Interviewer: The target is a nucleotidyltransferase from the Microgenomates group, and the site is a largely helical surface with adjoining loops.

The target sequence: MSRPKDPFVFIHHVSDAIDDVLKYSQDVKNLDELKNDPKTFDAIVRKLEIIGEAVNNLPQDFLQKYPDVDWTGPVGLRNVLTHEYFDLSLKIIWELIDKNLPVLKTQILKILEDEK

The starting minibinder, 89 residues long: MNFYEAFKDNLKDDDVSSEEKKELLKQMLKALEILYADKDYKGVERIGEVVKELLEDYPGKLTEEELEMLEEIYERYEELMEEYKKMNQ

Predicted complex (target, then binder):
């Protein structure tokens, strides 16, 4: 059923990673709590990297099917997060979790519904 | 997940201190360099869009020093895009 180039596999990876971020952050109420929990912060960053990696594996024709999704954001984020001496501000990470990630989740769920 | 927009939102936010805004601008310049080095030219363009928007629409909320840093990022962006164009000719 699944193939190495099946975009459905990578969309499920994105969905699972989003769910993990939301789960890890569900008890984090504000930026100060995230600052004081580096273990949770590191787990979130790893999942954000996984999201970008999965998006990077999506074929171009798949990306073109869903032009309303910002596919370049997750890839760019992964590229900067994997850089050895780049420490992205917690304030940026917090805004991604709080505002951007829920939007992406809704879009990913719609894609999964369409592919049933 | 539009971290480019997150930079813009925080740079426009009155509750973000000038010291924090300067740190974000330093990070944005570093991100620009990383994205170009990784050949993520769409990401480079996304940073350029944020910088242009801030310079055009938001001069009243940044200090003179912050505006100078933003202008430095814009100049670097233009240098990188010019270099990119030459490679593709």
């Amino acid at each position: 059923m699944s193939r190495p180039k099946d975009p459905f596999v990578f969309i499920h990876h994105v969905s699972d990673a989003i769910d993990d971020v939301l789960k890890y952050s569900q008890d984090v109420k504000n930026l100060d709590e995230l600052k004081n929990d580096p273990k949770t912060f590191d787990a979130i960053v790893r999942k954000l990297e996984i999201i970008g990696e999965a998006v990077n594996n999506l074929p171009q024709d798949f990306l073109q099917k869903y032009p309303d999704v910002d596919w370049t954001g997750p890839v760019g984020l992964r590229n900067v997060l994997t850089h050895e001496y780049f420490d992205l501000s917690l304030k940026i990470i917090w805004e991604l979790i709080d505002k951007n990630l829920p939007v992406l989740k809704t879009q990913i769920l719609k894609i999964l519904e369409d592919e049933k | 997940m539009n971290f480019y927009e997150a930079f813009k939102d925080n740079l426009k936010d009155d509750d973000v201190s000038s010291e924090e805004k300067k740190e974000l601008l330093k990070q944005m310049l570093k991100a620009l360099e990383i994205l170009y080095a990784d050949k993520d030219y769409k990401g480079v363009e996304r940073i350029g869009e944020v910088v242009k928007e801030l310079l055009e629409d938001y001069p009243g909320k940044l200090t003179e020093e912050e505006l100078e840093m933003l202008e430095e990022i814009y100049e670097r962006y233009e240098e990188l895009m010019e270099e990119y164009k030459k490679m593709n000719q």

How do they meet?

Designer: The binder's N-terminus and first two helices cover a nonpolar patch that includes target Leu77, Val80, Phe86 and Ile92, bordered by charged Asp70, Lys91 and Glu95. All structures and changes in binding here come from computation, not measurement.

Interviewer: What comes of Y4F in helix 1 with the loop mutation V16T?

Designer: The variant is superior by the score and becomes the running best. Tyr4 only grazes target Thr72, Gly73 and Gly76, whereas Phe4 settles against them, perhaps because glycines leave room for a nonpolar ring. Thr16 keeps valine's contact with target Lys91. Neither mutation can take sole credit.

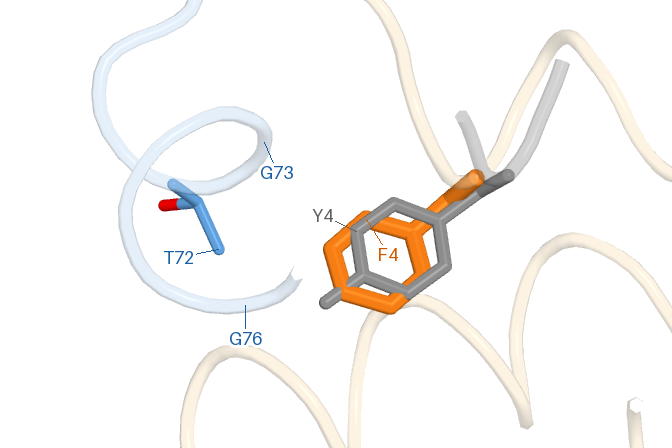
Y4F is shown with the old side chain gray, the new one orange, and target Thr72, Gly73 and Gly76 blue. Dashes in these pictures mark polar contacts in a single prediction; a bond that most other predictions lack is treated as absent in the text.

Interviewer: And Q27T, A31G and L35Q, all in helix 2?

Designer: They are predicted to impair binding severely. Gln27 lies along the target's Phe86 loop, hydrogen bonding to the Asp87 and Ser89 backbone; shorter threonine keeps only the Asp87 bond. Binder positions 31 and 35 lose nonpolar packing too, and the pose shifts.

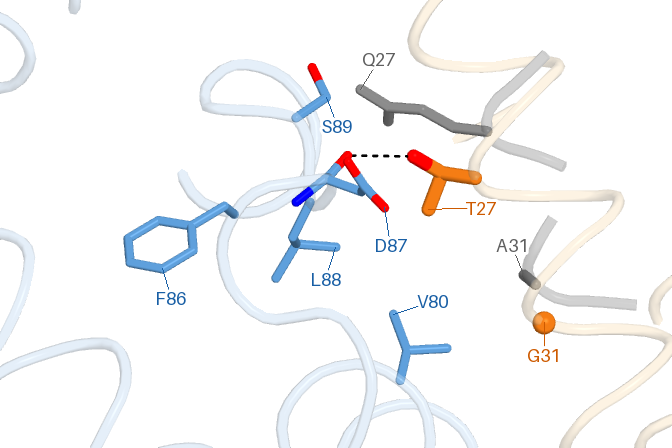
Q27T and A31G appear with target Val80 and the Phe86 to Ser89 loop.

Interviewer: What about L11I in helix 1, with K30Q and D38S in helix 2?

Designer: This variant is more likely to bind, by the model, so all three carry forward. Ser38 rests against target Asn79, which aspartate hardly meets. Gln30 stays on target Phe86 but gives up lysine's hydrogen bond to the Tyr85 backbone, and Ile11 makes no lasting contact. Serine's fit may help, but is not isolated.

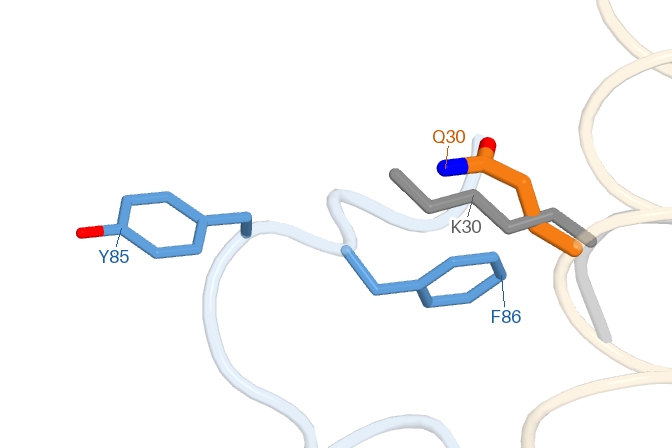
K30Q is drawn beside target Tyr85 and Phe86.

Interviewer: How does N10V in helix 1 fare with the reversal Q30K?

Designer: It is about level by the score, so the running best stands. Val10 replaces a hydrogen bond to target Glu95 with packing, possibly an even trade. Either side chain at position 30 touches target Phe86.

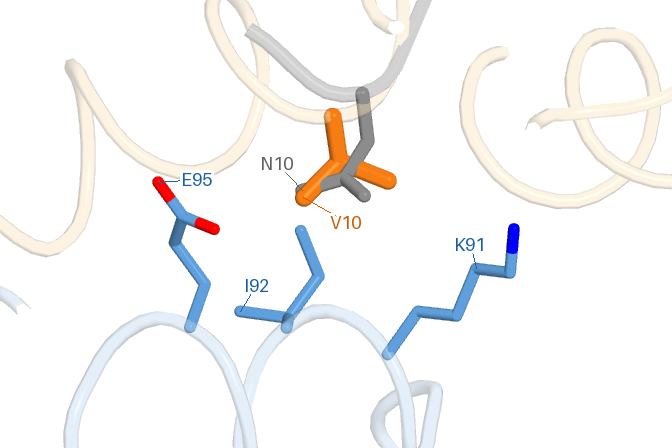
N10V is shown with target Lys91, Ile92 and Glu95.

Interviewer: And E20N in helix 2 with K42H in helix 3?

Designer: The pair is inferior by the score. His42 gains packing on target Thr72, but Asn20 loses a faint contact with target Lys91. Removing a negative charge near that lysine may be the cost.

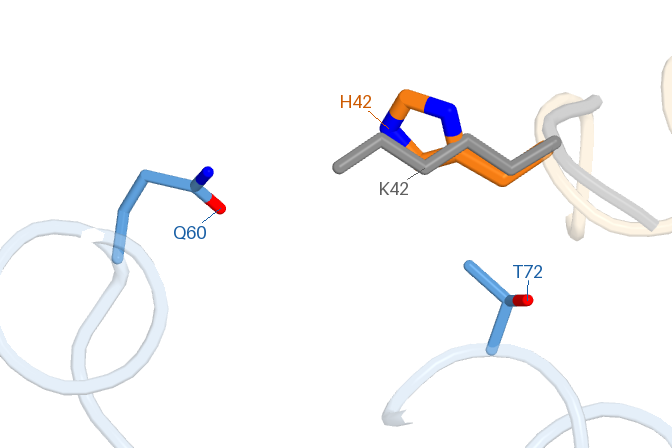
K42H appears with target Gln60 and Thr72.

Interviewer: What do F3L, F4V and I34A do?

Designer: They are predicted to impair binding. In helix 1, Leu3 keeps only target Leu77 and Val80 from phenylalanine's broad footprint, and Val4 loses steady contact. In helix 2, Ala34 no longer reaches target Phe86. Together the smaller side chains probably bury less nonpolar surface.

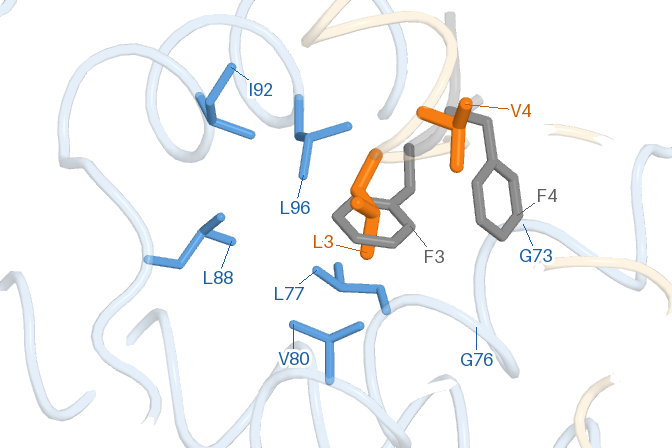
F3L and F4V are shown with target residues including Gly73, Leu77 and Val80.

Interviewer: What if F3L comes with D9H, also in helix 1?

Designer: Predicted binding is essentially unchanged, and neither is kept. Leu3 loses target Gly73, Gly76 and Ile92, while His9 replaces a like-charge encounter with target Glu95 by a hydrogen bond. The effects may cancel.

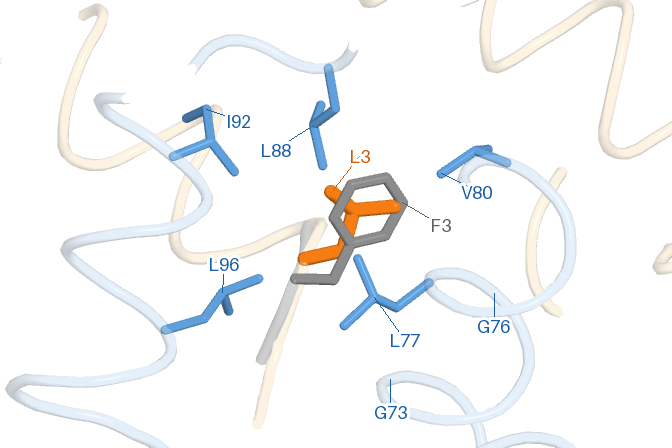
F3L is drawn among target residues including Leu77, Val80, Leu88 and Ile92.

Interviewer: And D9N with G43L in helix 3?

Designer: That variant is far less likely to bind, by the model. Asn9 also hydrogen bonds to target Glu95. But Leu43 moves onto target Gly73 and Gly76, where glycine only skims Thr72, and binder Phe3 loses target Gly73 and Leu88. The added bulk may crowd that ring.

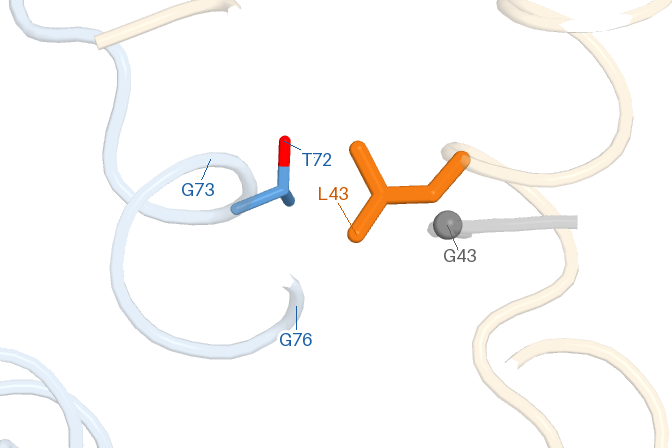
G43L appears with target Thr72, Gly73 and Gly76.

Interviewer: What happens with F4V, Q30E and I34L?

Designer: The result is far inferior by the score. The old residues touch target Thr72, Gly73, Val80, His83 and Phe86, but the variant cannot be placed reliably, so there are no new contacts to explain the drop.

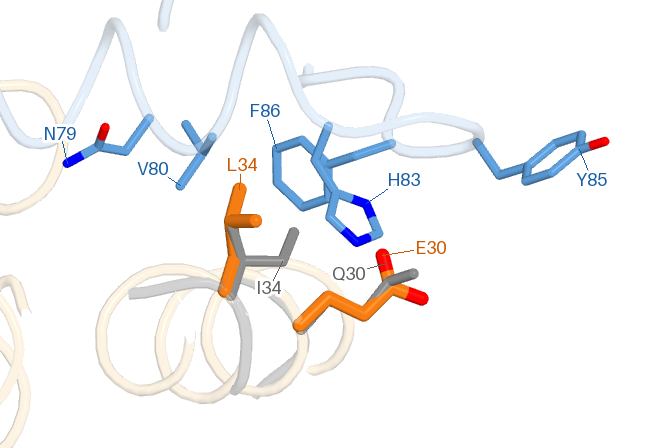
I34L and Q30E are laid onto the earlier pose, near target Val80, His83 and Phe86.

Interviewer: How about Q27E with R46Q in helix 3?

Designer: These are predicted to impair binding. Gln46 cannot keep arginine's salt bridge to target Asp70. Glu27 hydrogen bonds to target Ser89 but loses Phe86 and the Asp87 backbone, perhaps because glutamate lacks glutamine's hydrogen bond donor.

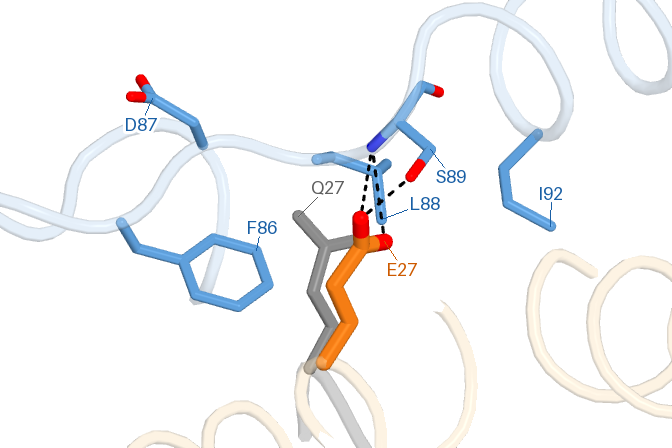
Q27E is shown with target Phe86, Asp87, Leu88, Ser89 and Ile92.

Interviewer: And F4W with S38E?

Designer: The variant is about as likely to bind, by the model, and is not kept. Trp4 trades target Thr72 and Gly73 for Gly76, Leu77 and Val80, while binder Met1 loses several partners, so packing seems merely redistributed. Glu38 still meets target Asn79.

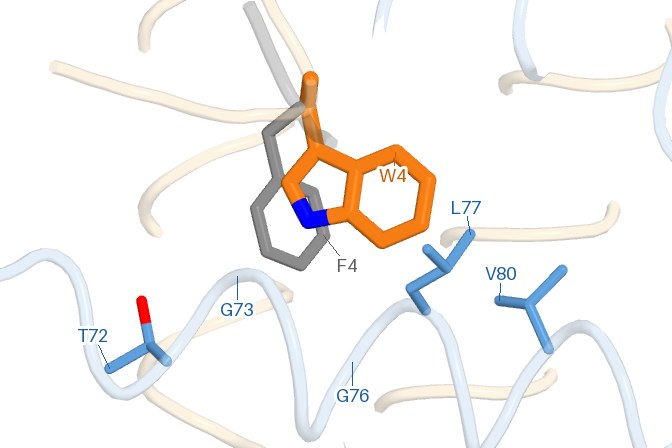
F4W appears with target Thr72, Gly73, Gly76, Leu77 and Val80.

Interviewer: What of N2D near the N-terminus, with F3I and Q30K?

Designer: By the score, they are far inferior. Asp2 puts negative charge beside target Asp70, and Ile3 only brushes the surface that phenylalanine covers. Lys30 retains target Phe86, so repulsion and lost packing are the likelier causes.

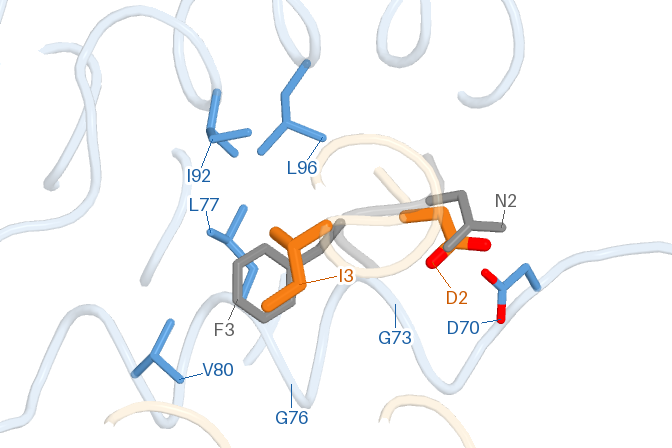
F3I and N2D are drawn with target residues including Asp70, Leu77 and Val80.

Interviewer: And T16R with A31W?

Designer: They are predicted to impair binding greatly. Arg16 brings like charge to target Lys91. Trp31 packs against target Val80, which alanine scarcely reaches, but binder Ala6 and Phe7 lose target Ile92, suggesting that the large ring disturbs neighbouring packing.

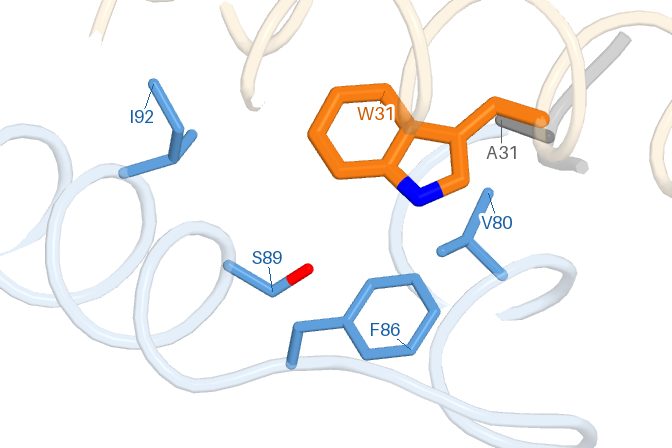
A31W is shown with target Val80, Phe86, Ser89 and Ile92.

Interviewer: How do A31L and L35K compare?

Designer: They leave the design much less likely to bind, by the model, and no dependable pose emerges. Leu35 covers target Gly76 and Val80, where a charge would plausibly be costly, though leucine's bulk at 31 could also contribute.

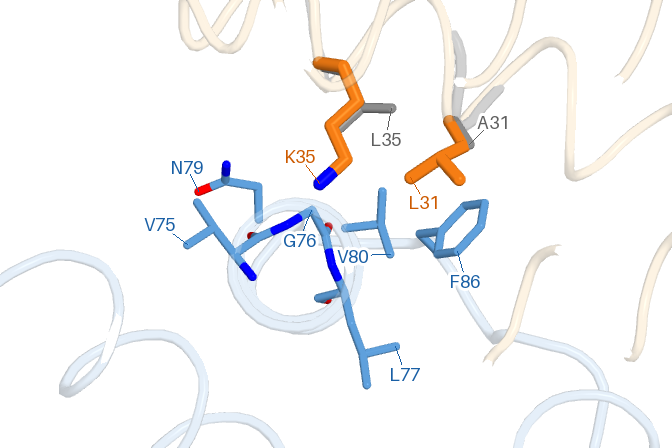
L35K and A31L are overlaid on the earlier pose, near target Gly76, Val80 and Phe86.

Interviewer: What about F7M in helix 1 with I34L?

Designer: This variant is inferior by the score. Met7 keeps target Ile92 but loses Leu88. Leu34 has the same partners as isoleucine, although binder Gln27 slips off target Phe86. Shape seems to matter even among nonpolar residues.

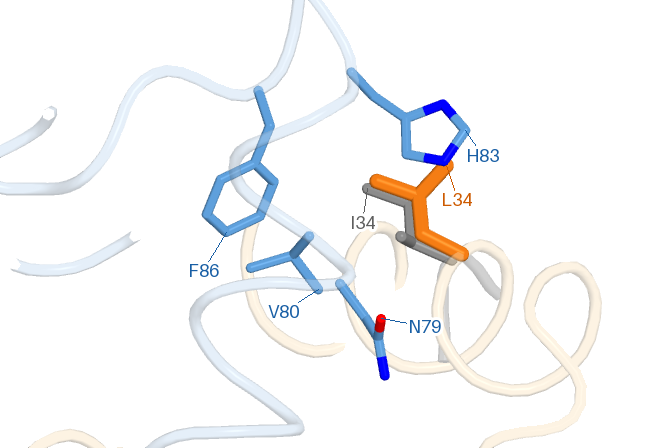
I34L appears with target Asn79, Val80, His83 and Phe86.

Interviewer: And F3H with I34F?

Designer: The pair is predicted to impair binding sharply. Both old residues pack around target Val80. A more polar ring at 3 and a bulkier side chain at 34 may fit poorly, but without a trustworthy pose this is conjecture.

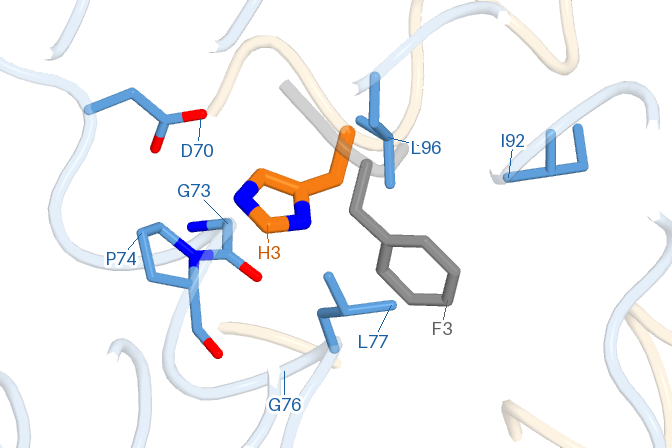
F3H is laid onto the earlier pose, near target Gly73, Leu77 and Ile92.

Interviewer: What does F3I do alongside E49D in helix 3?

Designer: The variant is less likely to bind, by the model. Ile3 contacts just target Leu77 and Leu96. Position 49 has no stable target contact either way, so losing the ring's reach is the probable cause.

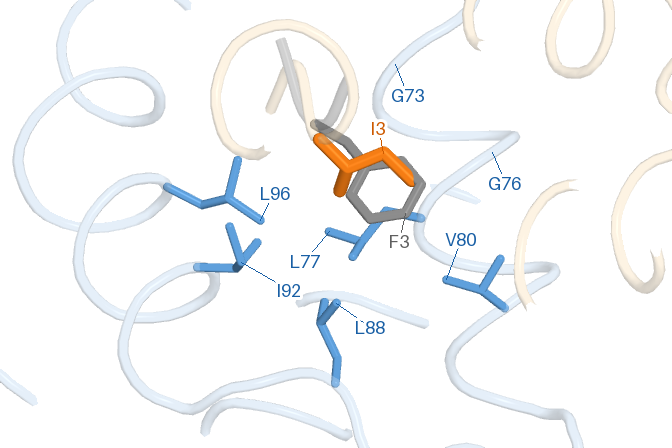
F3I is drawn with target residues including Leu77, Val80 and Leu96.

Interviewer: And N10V with A31V?

Designer: Together they are predicted to improve binding, and both join the running best. Val31 packs against target Val80 and Phe86, which alanine only grazes, while Val10 again swaps its hydrogen bond to target Glu95 for packing. Since N10V with Q30K changes little, Val31 plausibly helps by filling a small gap, though it never appears alone.

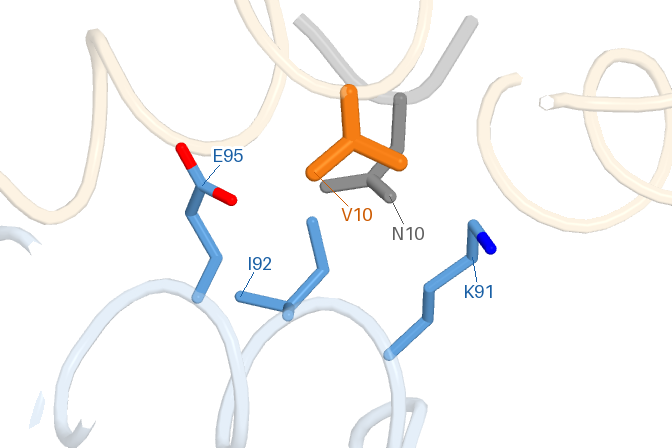
N10V appears beside target Lys91, Ile92 and Glu95.

Interviewer: What follows from M1S, N2D and L35F?

Designer: That variant is far inferior by the score. Ser1 abandons methionine's hold on target Leu48, Pro74, Leu77 and Leu96. Asp2 loses a backbone hydrogen bond to target Asn100 and sits by like-charged Asp70. Phe35 keeps leucine's partners, but binder Ile34 loses target Val80. Any of these could contribute.

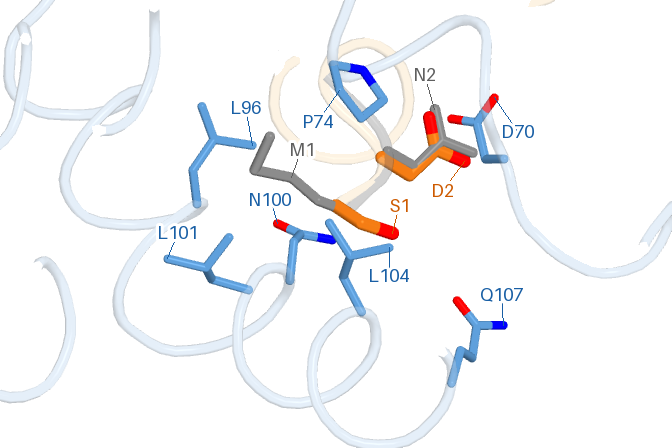
M1S and N2D are shown with target residues including Asp70, Pro74, Leu96 and Asn100.

Interviewer: Which design is best overall?

Designer: The one carrying Y4F, N10V, L11I, V16T, K30Q, A31V and D38S. It is far superior to the start by the score, with a confidently predicted interface.

Its sequence: MNFFEAFKDVIKDDDTSSEEKKELLKQMLQVLEILYASKDYKGVERIGEVVKELLEDYPGKLTEEELEMLEEIYERYEELMEEYKKMNQ

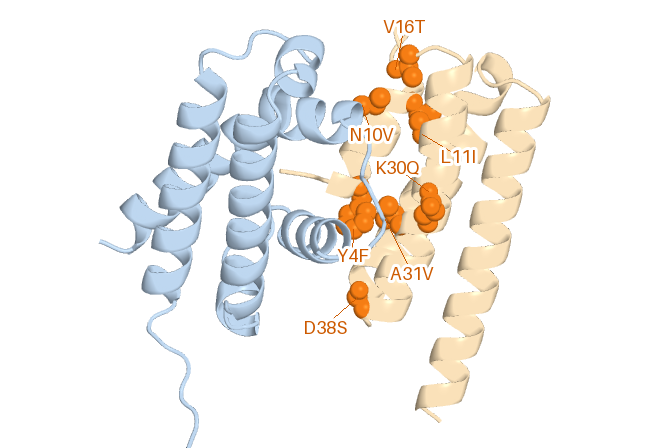
The final complex has the target pale blue, the binder pale orange, and side chains that differ from the start as orange spheres.

Interviewer: So what does this target want from a binder?

Designer: The predictions favor a closely fitted nonpolar centre, though grouped mutations make each preference an inference. That means binder Met1 among the target's leucines, Phe3 spanning target Gly73, Val80 and Ile92, an aromatic ring at 4, and Phe7 against target Ile92. In helix 2, they favor modestly sized Val31, Ile34 and Leu35 around target Val80.

At the edges, they favor Gln27 bonding to the target's loop backbone and Arg46 pairing with target Asp70, while binder positions 10, 30 and 38 seem more tolerant. They disfavor variants with isoleucine at 3, valine at 4, glycine or large residues at 31, polar residues at 35, bulk at 43, or new like charges beside target Asp70 and Lys91.